# Designing a minibinder for a DUF1642 protein

The target is a DUF1642 domain-containing protein from Streptococcus agalactiae.

Target sequence: PEVPQMIFDVIKSFDDDVDYLHQHMSRQSDEVREWLTHNEREFYEAWLAYPNITIEKEKLYTVEIPNPNERQLSFVLMRQLSGNVSIKVMHRDNLDLLKIDNNLQLTESEIRKDFDWAWQFRKDVTE

Starting binder: SKEEEKNKIRIYKIVAKHLLHNAPDGYKDEMQKYLDEFDAAKTVDEKYEVVLKMLDLNDEAKANN

All structures and binding effects here are computed predictions, not measurements.

## 1. K62E

The starting binder is our first working design. Its K62, in helix 3, forms a salt bridge with target E40. Is K62E favourable or unfavourable for predicted binding?

Result: Very unfavourable, so the working design stands. No reliable complex emerges, probably because the charges now repel.

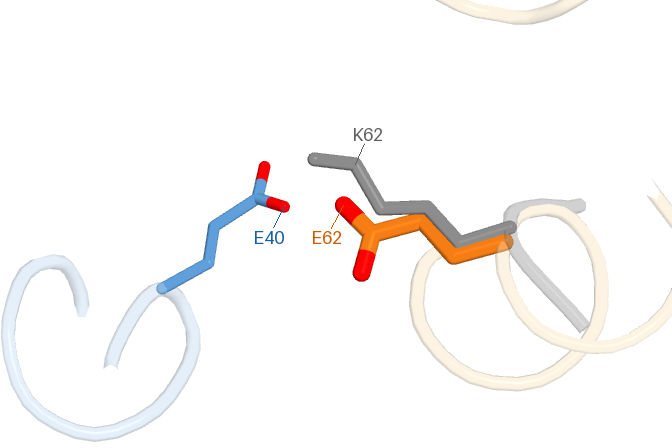
K62E near target E40, with old side chains gray, new ones orange and target residues blue throughout the close-ups. Each close-up shows one of several predicted models, with close polar atoms joined by dashes; some don't hold up in repeat predictions, and the text doesn't count them.

## 2. D56L

Binder D56, in helix 3, pairs with target R41. True or false: D56L strengthens predicted binding?

Result: False; it weakens sharply, and we discard the mutant. Its placement is uncertain, but leucine cannot supply the charge that arginine likely needs.

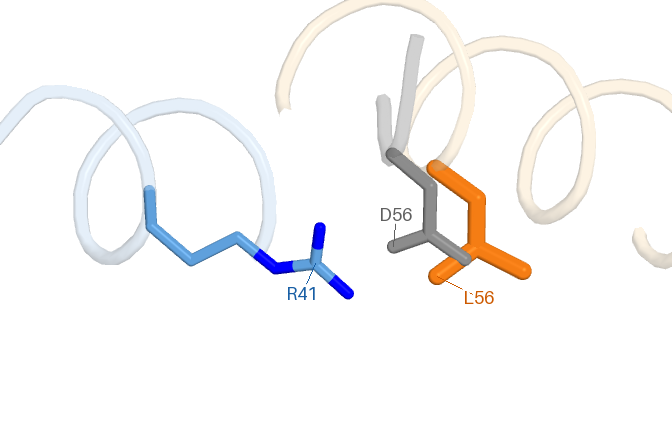
D56L beside target R41.

## 3. Y12L and K62R

Binder Y12, in helix 1, touches target L48, while K62 bridges to target E40. Are Y12L and K62R a help, a hindrance or neither?

Result: A predicted hindrance, so neither is kept. Both contacts survive, but binder H18 stops packing against target Y44 and W47. Helix 1 may have shifted, though neither mutation can be singled out.

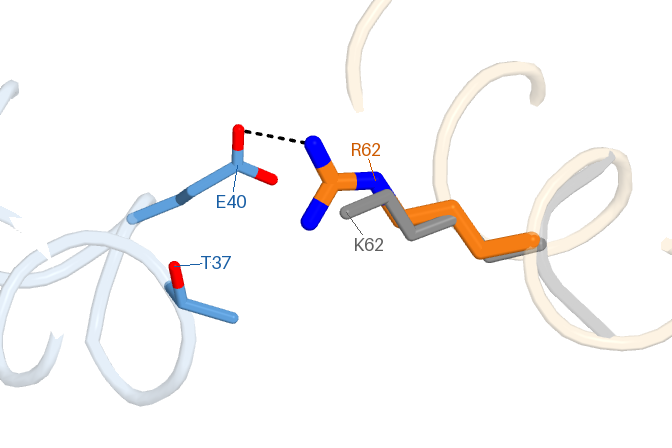
K62R near target T37 and E40, with the old binder laid onto the new pose.

## 4. D59T and K62I

In helix 3, binder D59 and K62 pair with target R41 and E40 respectively. Does predicted binding go down with D59T and K62I?

Result: Yes, it drops, and we keep neither. The pose is unreliable, plausibly because neutral replacements cannot form salt bridges.

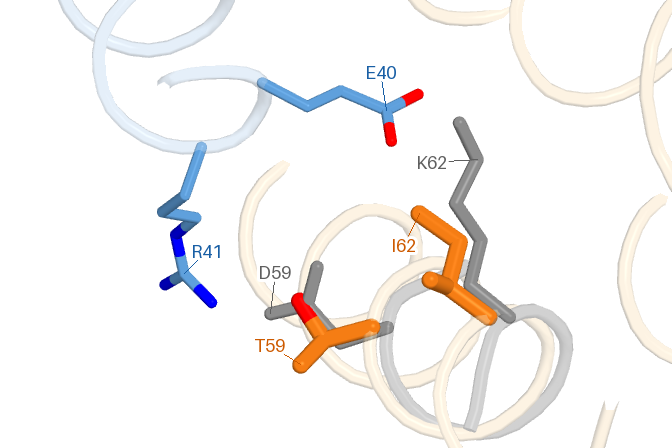
D59T and K62I beside target E40 and R41.

## 5. Y12F and D59N

Binder Y12 meets target L48, and D59 meets target R41. Are Y12F and D59N a gain or a loss?

Result: A large predicted loss, also discarded. No convincing pose appears. Both changes preserve approximate shape, so the missing hydroxyl, the missing charge or both may matter.

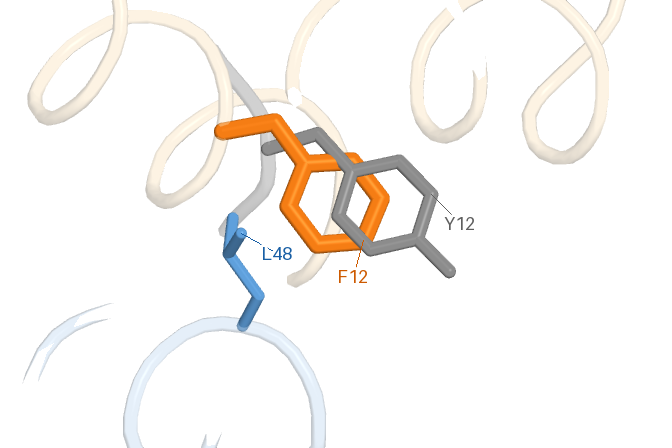
Y12F beside target L48.

## 6. L19W and H21L

In helix 1, binder L19 rests against target Y44, and H21 hydrogen-bonds to target H22. Is L19W with H21L favourable or unfavourable?

Result: Strongly unfavourable in the prediction, and rejected. The binder cannot be placed confidently. Tryptophan may crowd the interface, and leucine cannot keep the hydrogen bond.

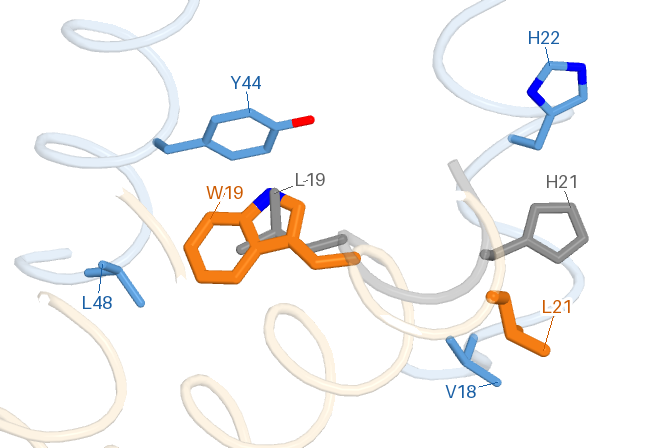
L19W and H21L near target V18, H22, Y44 and L48.

## 7. L55D and N58Y

In helix 3, binder L55 lies against target R41 and Y44, while N58 hydrogen-bonds to target E40. True or false: L55D with N58Y strengthens predicted binding?

Result: False; it falls steeply, and we drop both. Without a trustworthy pose, we can only suspect a buried charge or an oversized ring.

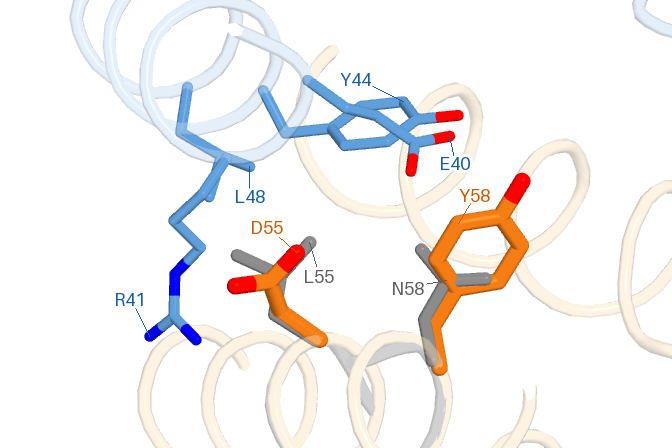
L55D and N58Y near target E40, R41 and Y44, with the mutant laid onto the earlier pose.

## 8. H18I and D56Y

Binder H18, in helix 1, touches target L21, Y44 and W47 and hydrogen-bonds to that tyrosine; D56 pairs with target R41. What is your verdict on H18I with D56Y?

Result: A major predicted hindrance, not kept. No dependable complex forms. Given mutant 2, losing D56's charge could suffice, leaving isoleucine's effect unknown.

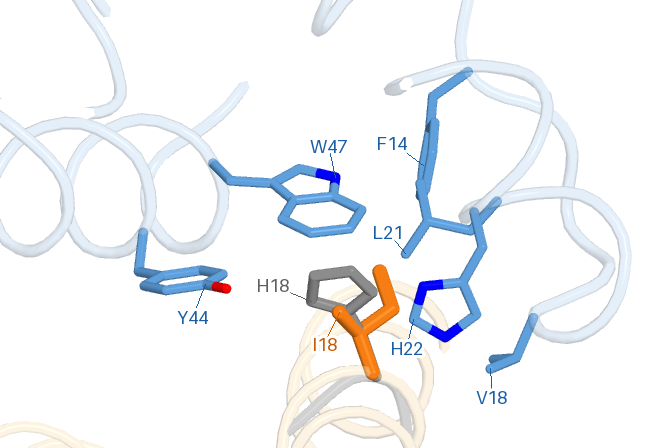
H18I near target L21, Y44 and W47, with the mutant laid onto the earlier pose.

## 9. L19N

Binder L19 contacts target Y44. Does predicted binding go down after L19N?

Result: Yes, steeply, so leucine stays. The pose becomes uncertain; a polar amide probably covers the aromatic ring poorly.

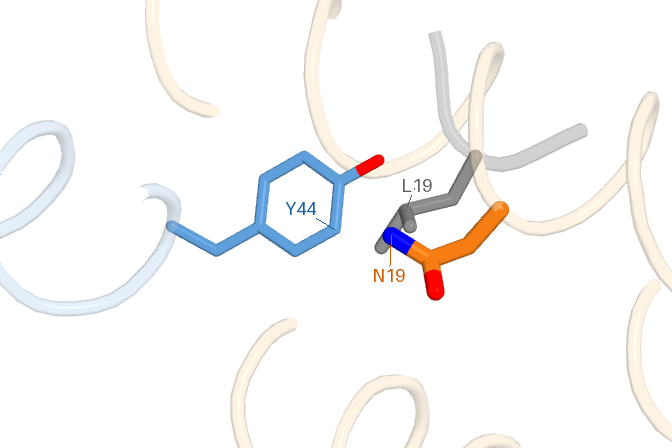
L19N beside target Y44.

## 10. H18E

Binder H18 sits against target L21, Y44 and W47. Is H18E a gain or a loss?

Result: A predicted gain, and this becomes the working design. E18 touches target L21 and Y44 and hydrogen-bonds to target H22, including its backbone. Binder N22 now hydrogen-bonds to target Y44. A flexible hydrogen-bond acceptor seems to fit better than histidine's ring.

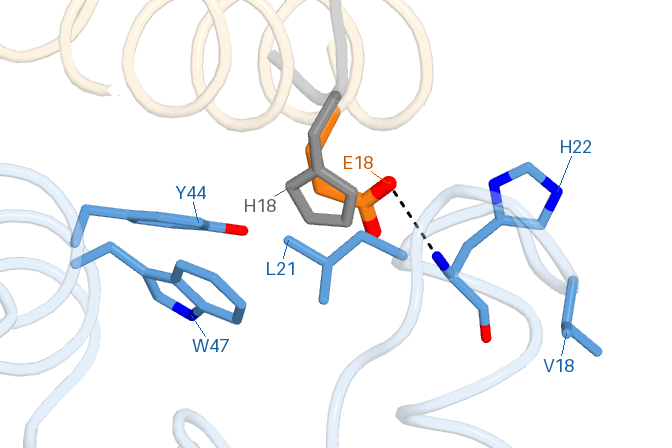
H18E among target L21, H22, Y44 and W47.

## 11. I14G

Binder I14, in helix 1, now contacts target F14, D16 and L21. Is I14G favourable or unfavourable?

Result: Predicted to be unfavourable, so we set it aside. Glycine only grazes target V18 and W47. It likely leaves a gap and may loosen the helix.

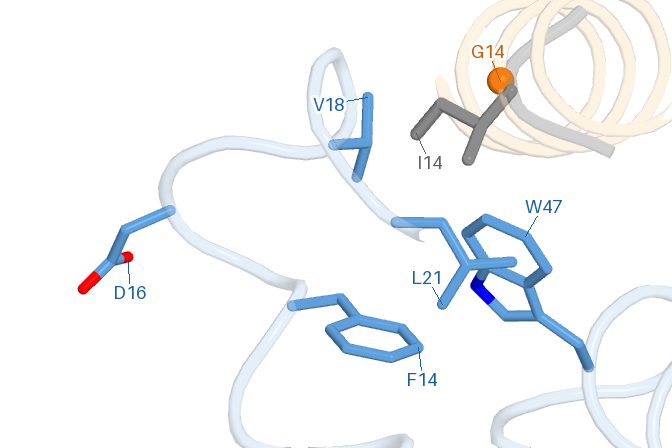
I14G near target F14, D16, L21 and W47.

## 12. I14K and V51A

Binder I14 lies by target F14, D16 and L21; V51, in helix 3, touches target L48. True or false: I14K with V51A strengthens predicted binding?

Result: True, it improves, and both join the working design. K14 lies along target W47 and hydrogen-bonds to the backbone of target F14, D15 and D17, while A51 hardly reaches target L48. Binder R10 switches from target D16 to D15, and E18 loses its bonds to target H22. Lysine plausibly suits this acidic stretch, but neither mutation is tested alone.

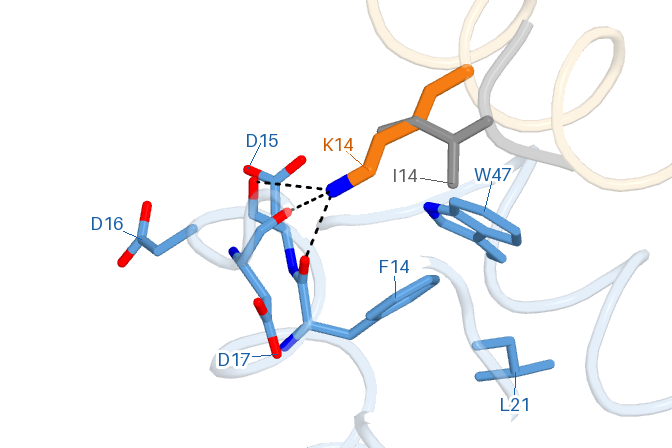
I14K near target F14, D15, D17 and W47.

## 13. I11V and V15F

In helix 1, binder I11 touches target W47 and Y50, and V15 nestles against target Y44, W47 and L48. Do I11V and V15F help, hinder or neither?

Result: They hinder predicted binding greatly and are dropped. V11 only brushes target W47. F15 keeps its neighbours, but binder E18 loses target Y20 and Y44. Reduced reach at 11 or extra bulk at 15 could be responsible.

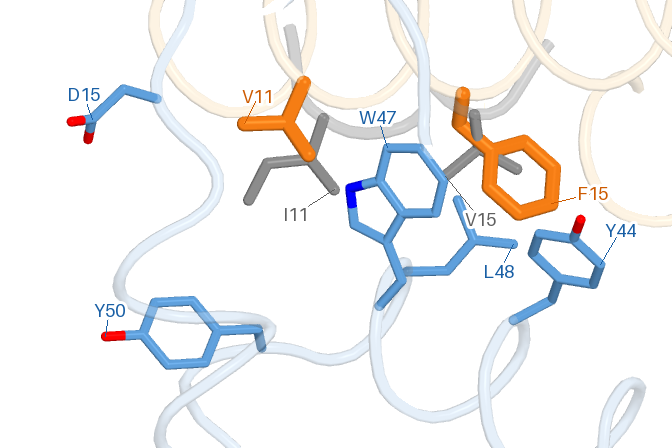
I11V and V15F near target Y44, W47, L48 and Y50.

## 14. E18H

Binder E18 now touches target Y20, L21, Y44 and W47 and hydrogen-bonds to L21's backbone. Does predicted binding go down with E18H?

Result: Yes, sharply, so glutamate stays. Histidine keeps only target W47, and binder K14 and V15 also lose packing. As mutant 10 suggests, the ring appears to fit poorly.

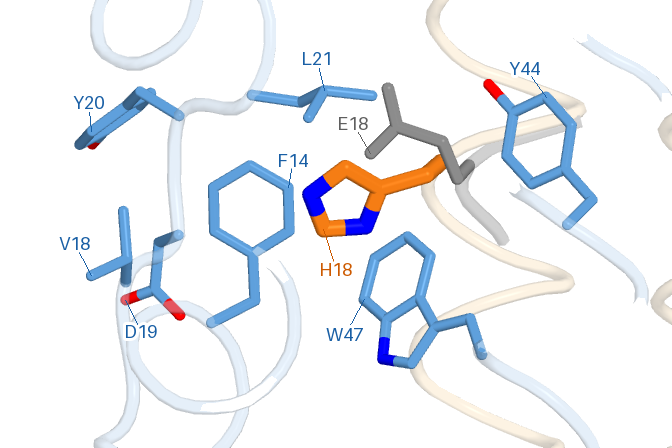
E18H near target Y20, L21, Y44 and W47.

## 15. Y12L

Binder Y12 rests on target L48. Is Y12L alone a gain or a loss?

Result: A large predicted loss, so tyrosine stays. Leucine still reaches target L48, but binder I11 loses target Y50 and other contacts rearrange. The local contact does not explain the drop; tyrosine may help position the helix.

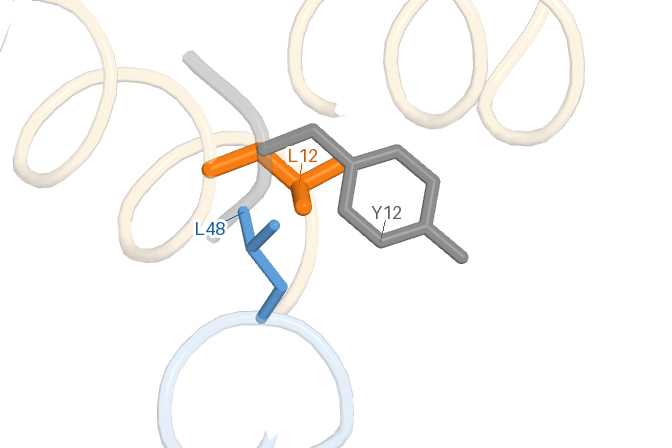
Y12L beside target L48.

## 16. V15L

Binder V15 sits among target Y44, W47 and L48. Is V15L favourable or unfavourable?

Result: Highly unfavourable for predicted binding, so valine stays. Leucine retains those neighbours, but binder I11 loses target Y50, and K14 loses backbone bonds to target F14 and D17. Even slightly more bulk may displace the helix.

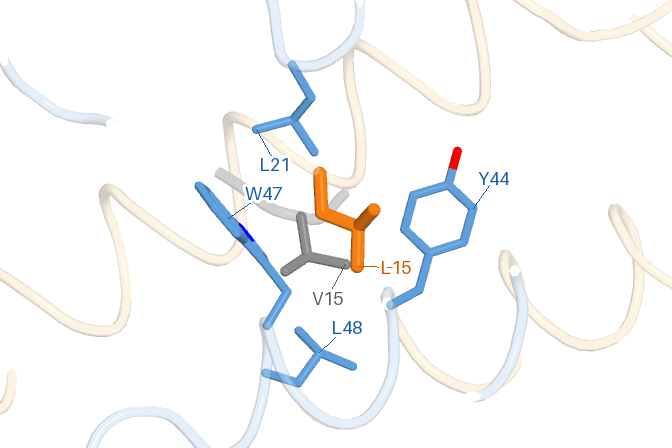
V15L among target Y44, W47 and L48.

## 17. E18T and H21R

Binder E18 bonds to target L21's backbone, while H21 touches target Y20. True or false: E18T with H21R strengthens predicted binding?

Result: False; it is essentially unchanged, and the working design stands. T18 preserves the backbone bond, and R21 adds a hydrogen bond to target H22. Position 18 may not require a charge, although arginine could be compensating.

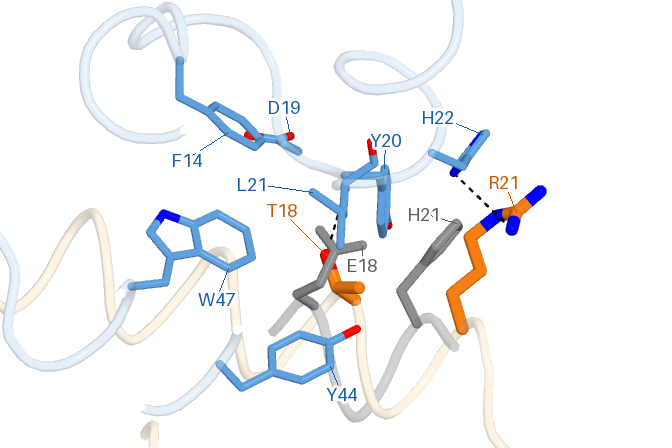
E18T and H21R near target Y20, L21 and H22.

## 18. V15R

Binder V15 contacts the hydrophobic patch of target Y44, W47 and L48. Is V15R a help, a hindrance or neither?

Result: A severe predicted hindrance, and rejected. No credible pose emerges, probably because arginine is too long and too charged for this spot.

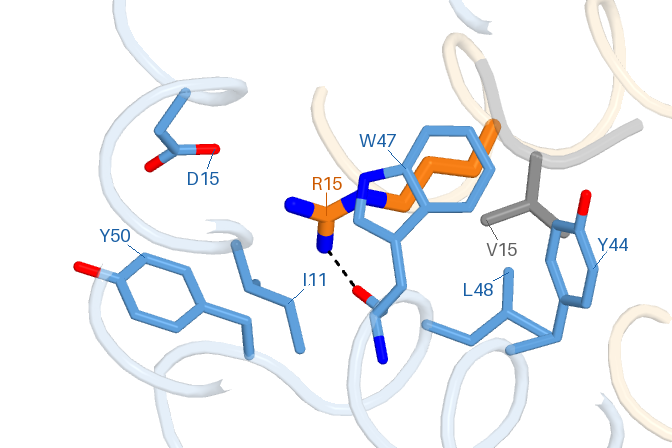
V15R near target Y44, W47 and L48.

## What this target wants

The best design is mutant 12, carrying H18E, I14K and V51A. It has a confidently modelled interface and is predicted to bind far better than the start.

Final binder: SKEEEKNKIRIYKKVAKELLHNAPDGYKDEMQKYLDEFDAAKTVDEKYEVALKMLDLNDEAKANN

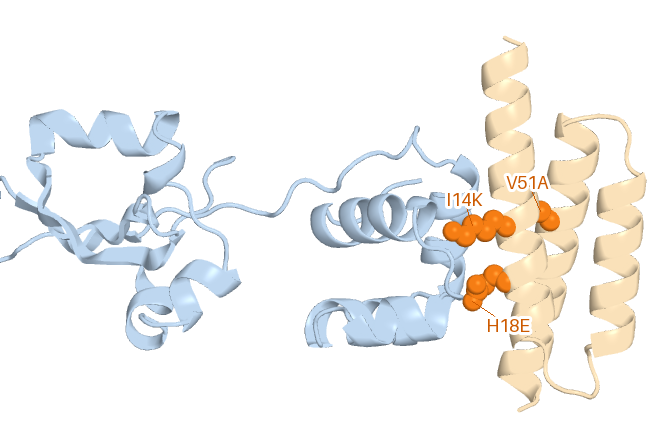
The final complex, with the target pale blue, the binder pale orange and the changed side chains as orange spheres.

The predictions favor closely fitted hydrophobic residues against target Y44, W47, L48 and Y50: binder I11, Y12, V15, L19, Y48 and L55. Position 15 seems to need something small, since every larger replacement fares badly. Leucine at 12 and asparagine at 19 are also best avoided.

Beside this core, they favor a long, positive side chain at binder position 14, with R10 nearby, facing the target's acidic D15–D17 stretch. At binder position 18, they favor a ring-free polar residue that can reach the target backbone: glutamate, or possibly threonine. Avoid glycine at 14 and histidine at 18.

On helix 3, they favor complementary charges: binder D56 and D59 against target R41, and K62 against target E40. Every mutant that removes or reverses one of these charges is predicted to bind more weakly, though only positions 56 and 62 are tested alone.